Designing a nanobody against a bacterial thioesterase

The target was a thioesterase from Pseudomonadota, possibly one domain of a larger protein. Its binding site combined the N-terminal loop, a patch of strands and the C-terminal end.

Target sequence: MSDAYKTYQGVIYPWHCDHMGHMNVMHYVGKFDEATWSLFSDMGLTGRRMRDEQKGMVAVEQNIQYKGELMAGDVVSVHSEIVKLTDKSATFRHEMRNVETGSIAAITTMTGLYFDRAARKAINLPDDIKAKLQDML

Starting nanobody: EVQLVESGGGLVQAGESLRLSCAASGSSIEGLAVGWYRQPPGKQREGVAAILTTGTPIYAESVKGRFAISKANAKNTVYLQMNSLRPEDTAVYYCKVRKGNTAYWGQGTQVTVSS

Co-folded model of the target and the binder:
């Protein structure tokens, strides 16, 4: 997957790594989460918008395949595609790559649910956001 | 720099089939996400079918089981087979190819389904 929408790029620092010198799995999850937030911001569903409207996106399922190790000094990128869109949810595939080698480091499929914090229930994605998410297909 | 040309649209009766073609030039579509969108009269454009960069096809619920998307890399062409057509399928159909963060669109081909 070389030409999907890029949602993250960053460097692996020593504090990301365990004593074996490899990035800890918690930071794979964190970088996937950063990619998800960046994607939503690009589509207009910003953190500020969700706070002002008392809404949120909540992860309800995530599957991660760890394919390769990353070391301090590696530069990584995440590339994303929408896999499924319903009225209330979006499912994304994120692929993390080592930028220098092109090797896949990890793949995740993650489903987020749009949530009304005041009413404490799942609600439909806003029409403008749903339309922009559909354009990513 | 990808150019897309759709063809195969026309007027058909409900229940008939059409096959749309989208010829790409300027770059190979191998490994790229490709898709078909449609704009019904007086409505916003909506997604119909796509092939993800993984090769996995996805479909709008309204067309599942009736439409089939395919990609012929050797011909640099994307197809949409539309079976059991309904009047609500009437729309201008657009091909899209995504390369990096840029989406390329065709000019559209009209499909009209009469009852």
């Amino acid at each position: 997957m070389s030409d999907a929408y890029k949602t993250y790029q960053g460097v692996i620092y020593p504090w990301h790594c365990d004593h074996m010198g490899h990035m800890n799995v918690m930071h794979y999850v964190g970088k996937f989460d950063e990619a998800t937030w960046s994607l939503f911001s690009d589509m207009g569903l910003t953190g500020r918008r969700m706070r002002d409207e008392q809404k949120g996106m909540v992860a309800v399922e995530q599957n991660i395949q760890y394919k390769g190790e990353l070391m301090a000094g590696d530069v990584v990128s995440v590339h994303s595609e929408i896999v499924k869109l319903t009225d209330k949810s979006a499912t994304f595939r994120h692929e993390m790559r080592n930028v220098e080698t092109g090797s896949i480091a990890a793949i995740t499929t993650m489903t987020g649910l749009y949530f009304d914090r005041a009413a404490r229930k799942a609600i439909n994605l806003p029409d403008d956001i749903k339309a922009k998410l559909q354009d990513m297909l | 720099e990808v150019q897309l040309v759709e063809s195969g649209g026309g007027l058909v009766q409900a229940g008939e089939s059409l096959r749309l073609s989208c010829a790409a030039s300027g770059s190979s579509i191998e490994g790229l996400a490709v898709g078909w969108y449609r704009q019904p009269p007086g409505k916003q454009r909506e997604g119909v079918a796509a092939i993800l960069t993984t090769g996995t096809p996805i479909y709008a619920e309204s067309v599942k089981g009736r439409f089939a998307i395919s990609k012929a890399n050797a011909k640099n062409t994307v197809y949409l087979q539309m079976n059991s057509l309904r009047p609500e399928d009437t729309a201008v159909y657009y091909c899209k190819v995504r390369k990096g963060n840029t989406a390329y669109w065709g000019q559209g081909t009209q499909v009209t389904v009469s009852s």

Residues are numbered sequentially along each chain, not by an antibody scheme. Initially, the binder's CDR2 lay against target strand residues E81, V83 and R93. Binder G100 and N101 met the target's loop at D3, Y5 and K6, while binder Y37 and K96 hydrogen-bonded to its C-terminal backbone. All structures and binding effects here came from computation, not measurement.

1. Engineered into the starting design, A33R/G100L/N101K tightened predicted binding. In CDR1, A33 had only grazed target E81, whereas the long, positive arginine formed a salt bridge with it, hydrogen-bonded to the backbone of target I82 and packed against L137. In CDR3, L100 and K101 gave up hydrogen bonds to the target backbone at D3 and K6, and the pose shifted. Arginine seemed the likeliest contributor, but was not tested alone. All three mutations were carried forward.

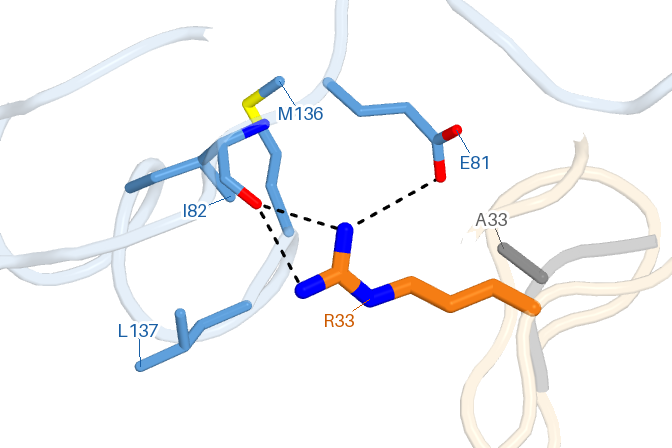
Binder mutation A33R near target E81, I82 and L137, with the old side chain gray, the new one orange and target residues blue. Each close-up shows one of several predicted models, with close polar atoms joined by dashes; only those that persist from model to model count as bonds in the text.

2. Checked in silico, R33G/I58P looked like a large downgrade from the best design so far. Glycine removed the side chain that paired with target E81, and proline replaced a CDR2 isoleucine resting on target V83. No reliable pose emerged, so either loss could have mattered.

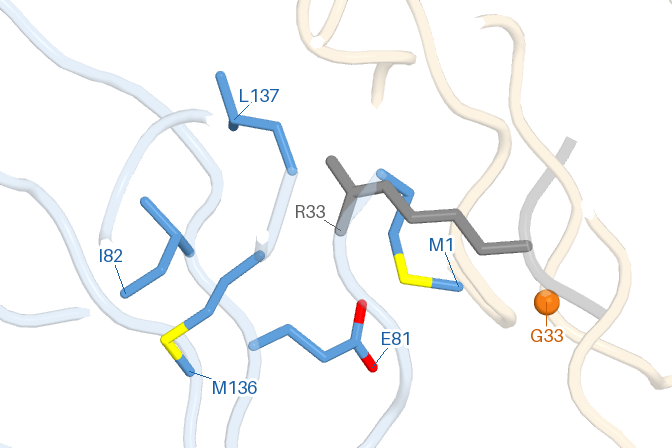
Binder mutation R33G near target E81, I82 and L137.

3. The T53I/R98Q/A103G variant lost predicted affinity. In CDR2, T53 had hydrogen-bonded to target S2 and E81, which an isoleucine side chain cannot do. In CDR3, R98 had formed a salt bridge with target D135, which binder A103 only brushed. The variant's placement was uncertain, and the effects could not be separated.

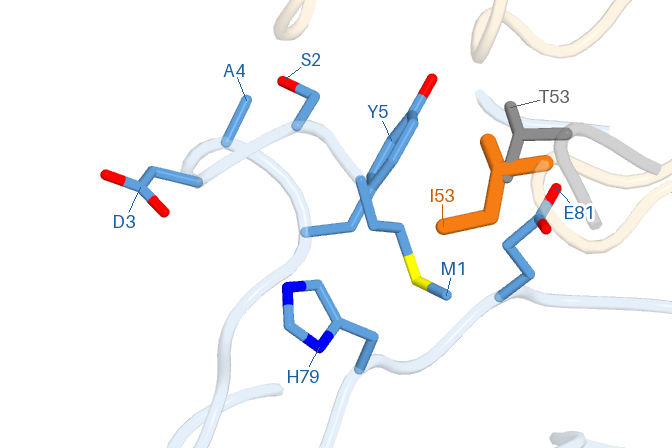
Binder mutation T53I near target S2, D3 and E81.

4. With R98Q alone, computed affinity decreased relative to the best design so far. The arginine had lain against target D135 and M136, engaging both the charge and the backbone of D135. Neutral glutamine could not keep the salt bridge, which this particular pose may have needed, although the new contacts were unresolved.

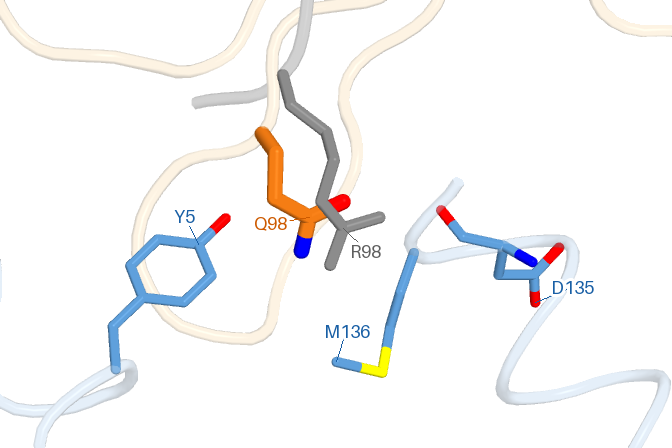
Binder mutation R98Q near target Y5, D135 and M136.

5. Modeling suggested that, upon R33Y/T53F/I58G, the binder lost much of its affinity. Aromatic rings replaced two polar partners of target E81, and glycine removed the side chain touching target V83. With no dependable pose, a poorer match to the acidic E81 was only a plausible explanation.

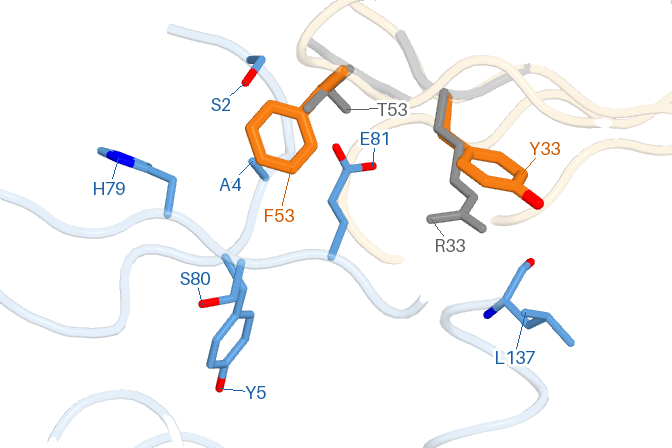
Binder mutations R33Y/T53F, laid onto the earlier pose, near target S2, E81 and L137.

6. Introduced into the best design so far, R33I/T53K greatly loosened predicted binding. Both original side chains had bonded to target E81, and the variant found no convincing placement. A positive charge at binder position 53 apparently could not make up for losing them.

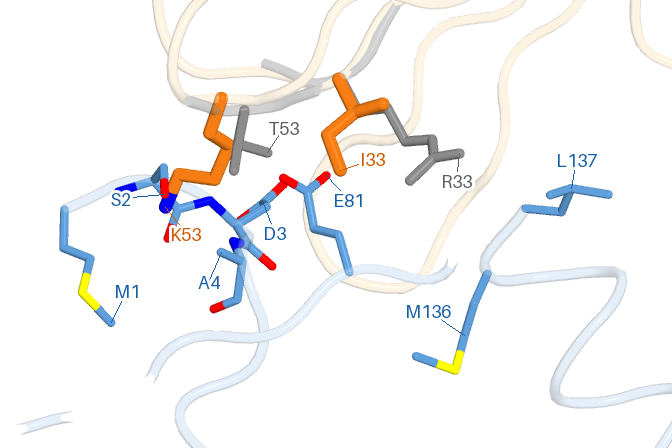
Binder mutations R33I/T53K, laid onto the earlier pose, near target D3, E81 and L137.

7. Checked in silico, L52M looked like a downgrade. In CDR2, L52 had nestled against target E81 and V83. Methionine is also hydrophobic, though longer and more flexible. The variant had no trustworthy pose, and the old contacts did not explain the loss.

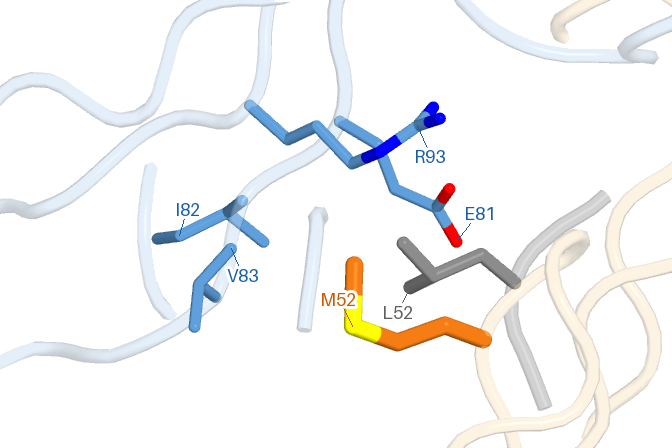
Binder mutation L52M near target E81, V83 and R93.

8. The L52N/T54I/T56S variant suffered a large loss of predicted affinity. These CDR2 mutations made the partner of target V83 polar, removed T54's hydrogen bond to target R93 and trimmed T56, which scarcely reached R93. Exchanging polar and nonpolar character may have mismatched the strands, but no clear pose confirmed it.

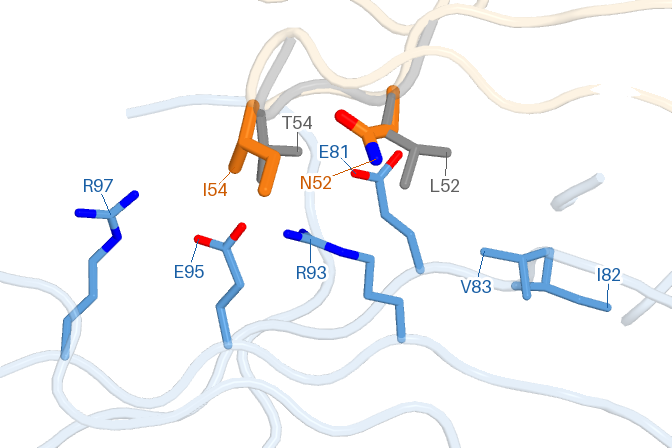
Binder mutations L52N/T54I, laid onto the earlier pose, near target E81, V83 and R93.

9. With L32Y/T53K/R98K, computed affinity fell far below that of the best design so far. Binder L32 had made no steady contact, whereas T53 had bonded to target S2 and E81, and binder R98 to target D135. The new contacts were undefined. Both variants containing T53K fared badly, perhaps because lysine fitted poorly in place of a small hydroxyl-bearing residue, but each carried other mutations.

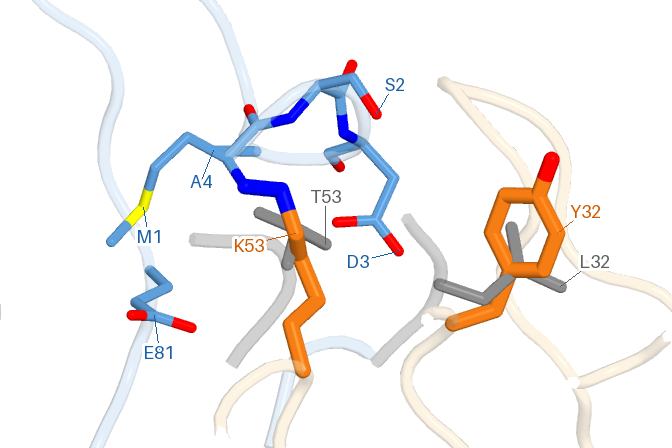
Binder mutations L32Y/T53K near target S2, D3 and E81.

10. Modeling suggested that, upon L52Q/L100Y/A103K, affinity dropped sharply. Binder L100 and A103 had only skimmed target D3 and D135, respectively, while binder L52 had packed against the strands. The complex could not be placed reliably, and either polarity beside target V83 or extra bulk in CDR3 might have been responsible.

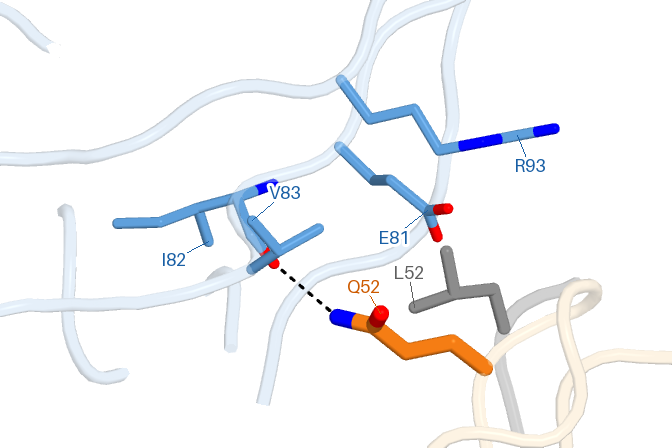
Binder mutation L52Q near target E81, V83 and R93.

11. Built into the best design so far, R33K/L52Y weakened predicted binding severely. Lysine kept the charge but lacked the branched guanidinium group with which arginine could engage both target E81 and the I82 backbone. Tyrosine may also have crowded target V83, though no settled pose supported either reading.

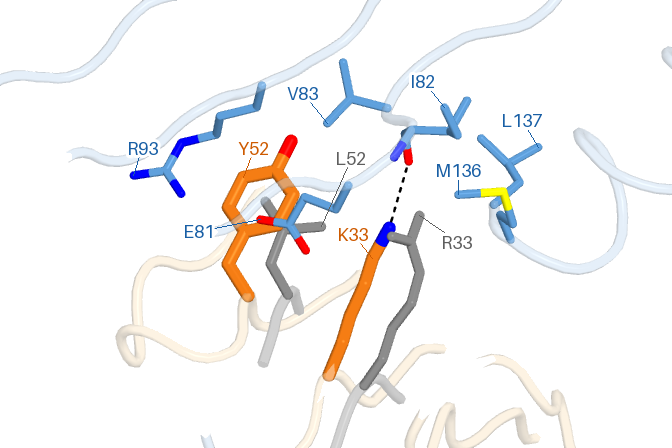
Binder mutations R33K/L52Y near target E81, I82 and V83.

12. Checked in silico, G31P/R33H looked like a major downgrade. Binder G31 had lightly touched target S2 and D3, and proline would restrict the CDR1 backbone. Histidine, shorter than arginine and mostly neutral, probably could not maintain the salt bridge to target E81. The resulting pose was uncertain.

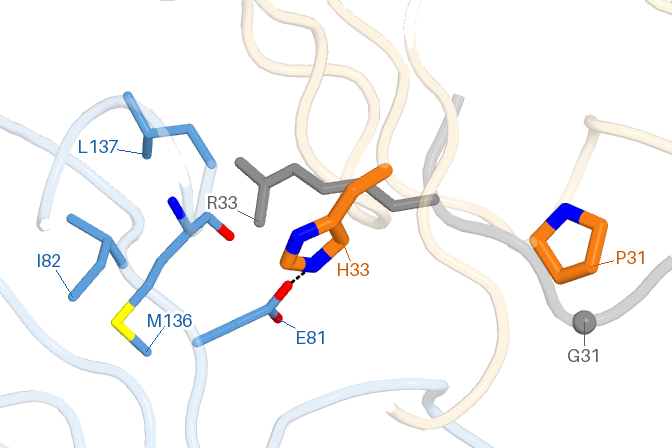
Binder mutations G31P/R33H near target E81, I82 and L137.

13. The T54K/T56N/K101I variant lost a great deal of predicted affinity. Binder T54 had hydrogen-bonded to target R93, with T56 at the edge of that contact, and binder K101 had leaned on target Y5. Lysine at position 54 might have repelled R93, but without a credible pose the cause stayed open.

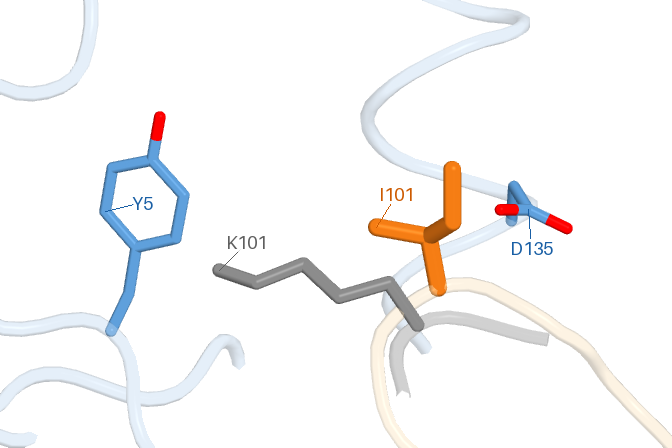
Binder mutation K101I, laid onto the earlier pose, near target Y5 and D135.

14. With L52M/L100G, computed affinity increased relative to the best design so far, still that of round 1. M52 kept the contacts with target E81 and V83 and also reached R93. Restoring G100 recovered the backbone-to-backbone hydrogen bond with target D3. The pose shifted: binder L32 and K99 settled against D3, while binder T54 lost its hydrogen bond to target R93 and binder R98 its salt bridge to target D135. Since L52M alone had hurt, glycine appeared to make the difference, perhaps through its backbone freedom. Both mutations were carried forward.

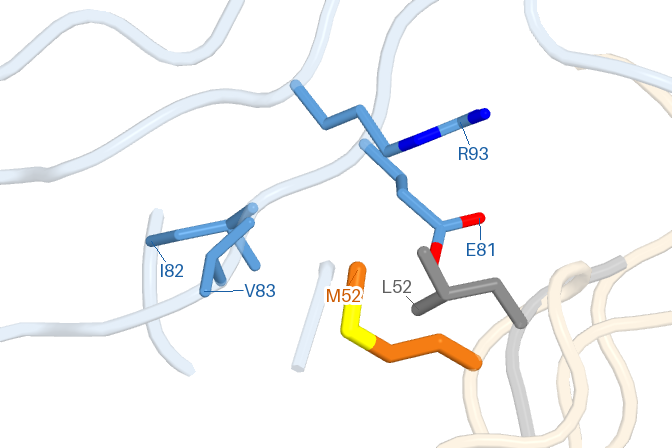
Binder mutation L52M near target E81, V83 and R93.

15. Modeling suggested that, upon I58P/K99G, the binder lost affinity heavily. Binder I58 had by now only grazed target I82 and V83, while binder K99 had rested on target D3. Proline and glycine may have disturbed the shapes of CDR2 and CDR3, although no reliable pose showed this.

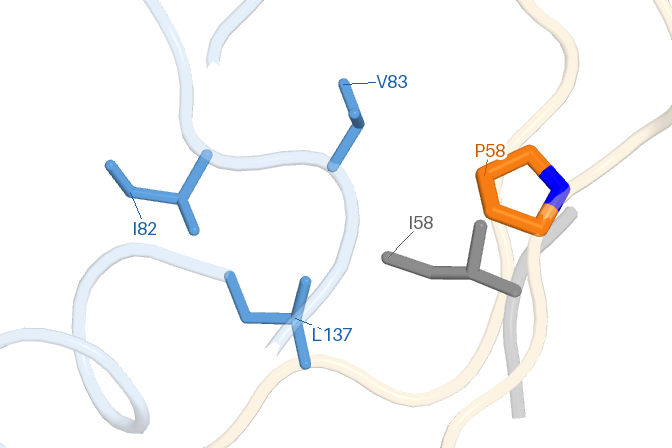
Binder mutation I58P near target I82, V83 and L137.

16. Engineered into the best design so far, R33F greatly loosened predicted binding. Phenylalanine offered bulk, but neither the salt bridge to target E81 nor the hydrogen bond to the I82 backbone, and the pose became uncertain. This single mutation gave the clearest evidence that arginine's polar contacts mattered.

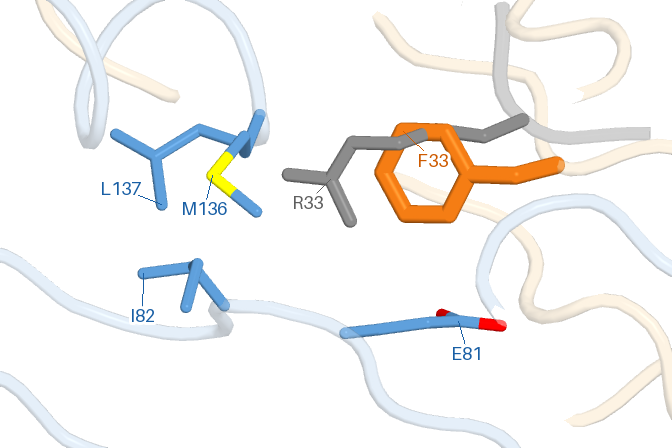
Binder mutation R33F near target E81, I82 and L137.

17. Checked in silico, R33T/K101N looked like a steep downgrade. Binder K101 had by then packed against target Y5, bonded to the K6 backbone and paired with D42. The variant, which had no firm placement, thus removed the positive partners of both target E81 and D42, a likely reason for the loss.

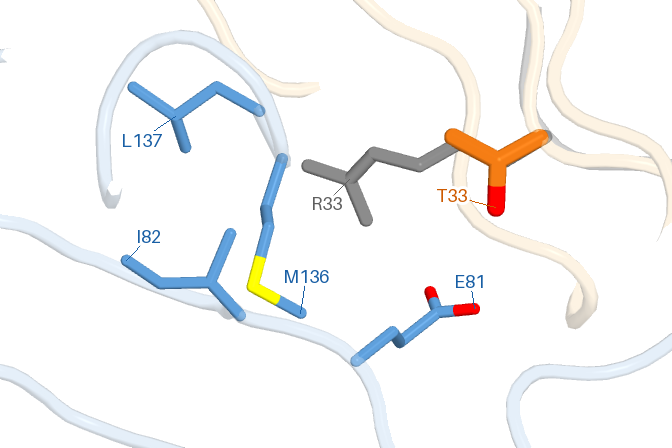
Binder mutation R33T, laid onto the earlier pose, near target E81, I82 and L137.

18. The R98Q variant of the round 14 design gained greatly in predicted affinity. R98 had hydrogen-bonded to the backbone of target D135, whereas Q98 merely brushed target D3 and Y5. In the binder's framework, Y37 exchanged a hydrogen bond to target Q134 for packing against D135, and binder G47 gained a backbone hydrogen bond to Q134. Unlike in round 4, arginine had no salt bridge to lose, which may explain the reversal, though glutamine's own contacts did not explain so large a gain. The mutation was kept.

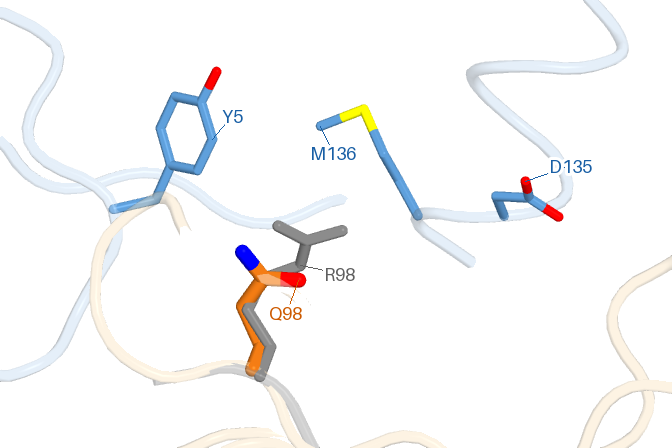
Binder mutation R98Q near target Y5, D135 and M136.

The best design overall came from round 18. It differed from the start by A33R/L52M/R98Q/N101K and was predicted to bind far better.

Final nanobody: EVQLVESGGGLVQAGESLRLSCAASGSSIEGLRVGWYRQPPGKQREGVAAIMTTGTPIYAESVKGRFAISKANAKNTVYLQMNSLRPEDTAVYYCKVQKGKTAYWGQGTQVTVSS

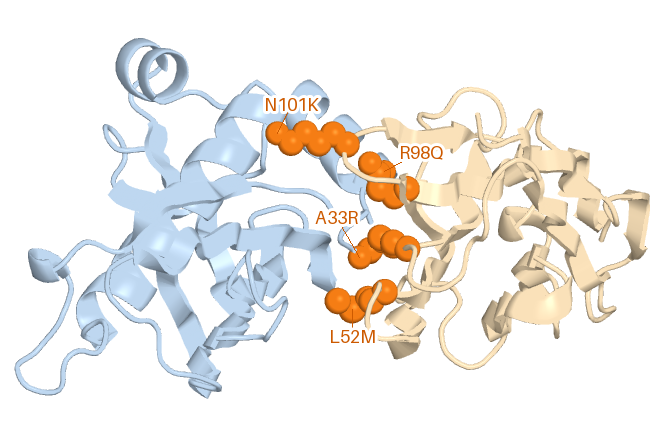
The whole final complex, with the target pale blue, the binder pale orange and side chains that differ from the start as orange spheres.

The predictions favored a binder that met this target's acidic residues with well-placed partners. The best-supported choice was arginine at binder position 33, engaging target E81 and the neighboring backbone. Around it, the favored design had a small hydrogen-bonding threonine at 53 for target E81, hydrophobic side chains at 52 and 58 for target V83, and threonine at 54 beside target R93. Methionine at 52 was favored only together with glycine at 100, whose backbone bonded to target D3. Binder K101 paired with target D42, while binder Y37, R45, G47, K96 and W105 held the target's C-terminal end.

The predictions disfavored every variant that replaced binder R33. They also disfavored larger residues at 53 and 54, polar or aromatic ones at 52, and proline or glycine at 58, although these were tested only in combinations. At binder position 98 the preference depended on context: arginine was favored while it formed a salt bridge with target D135, and glutamine once that bridge was gone.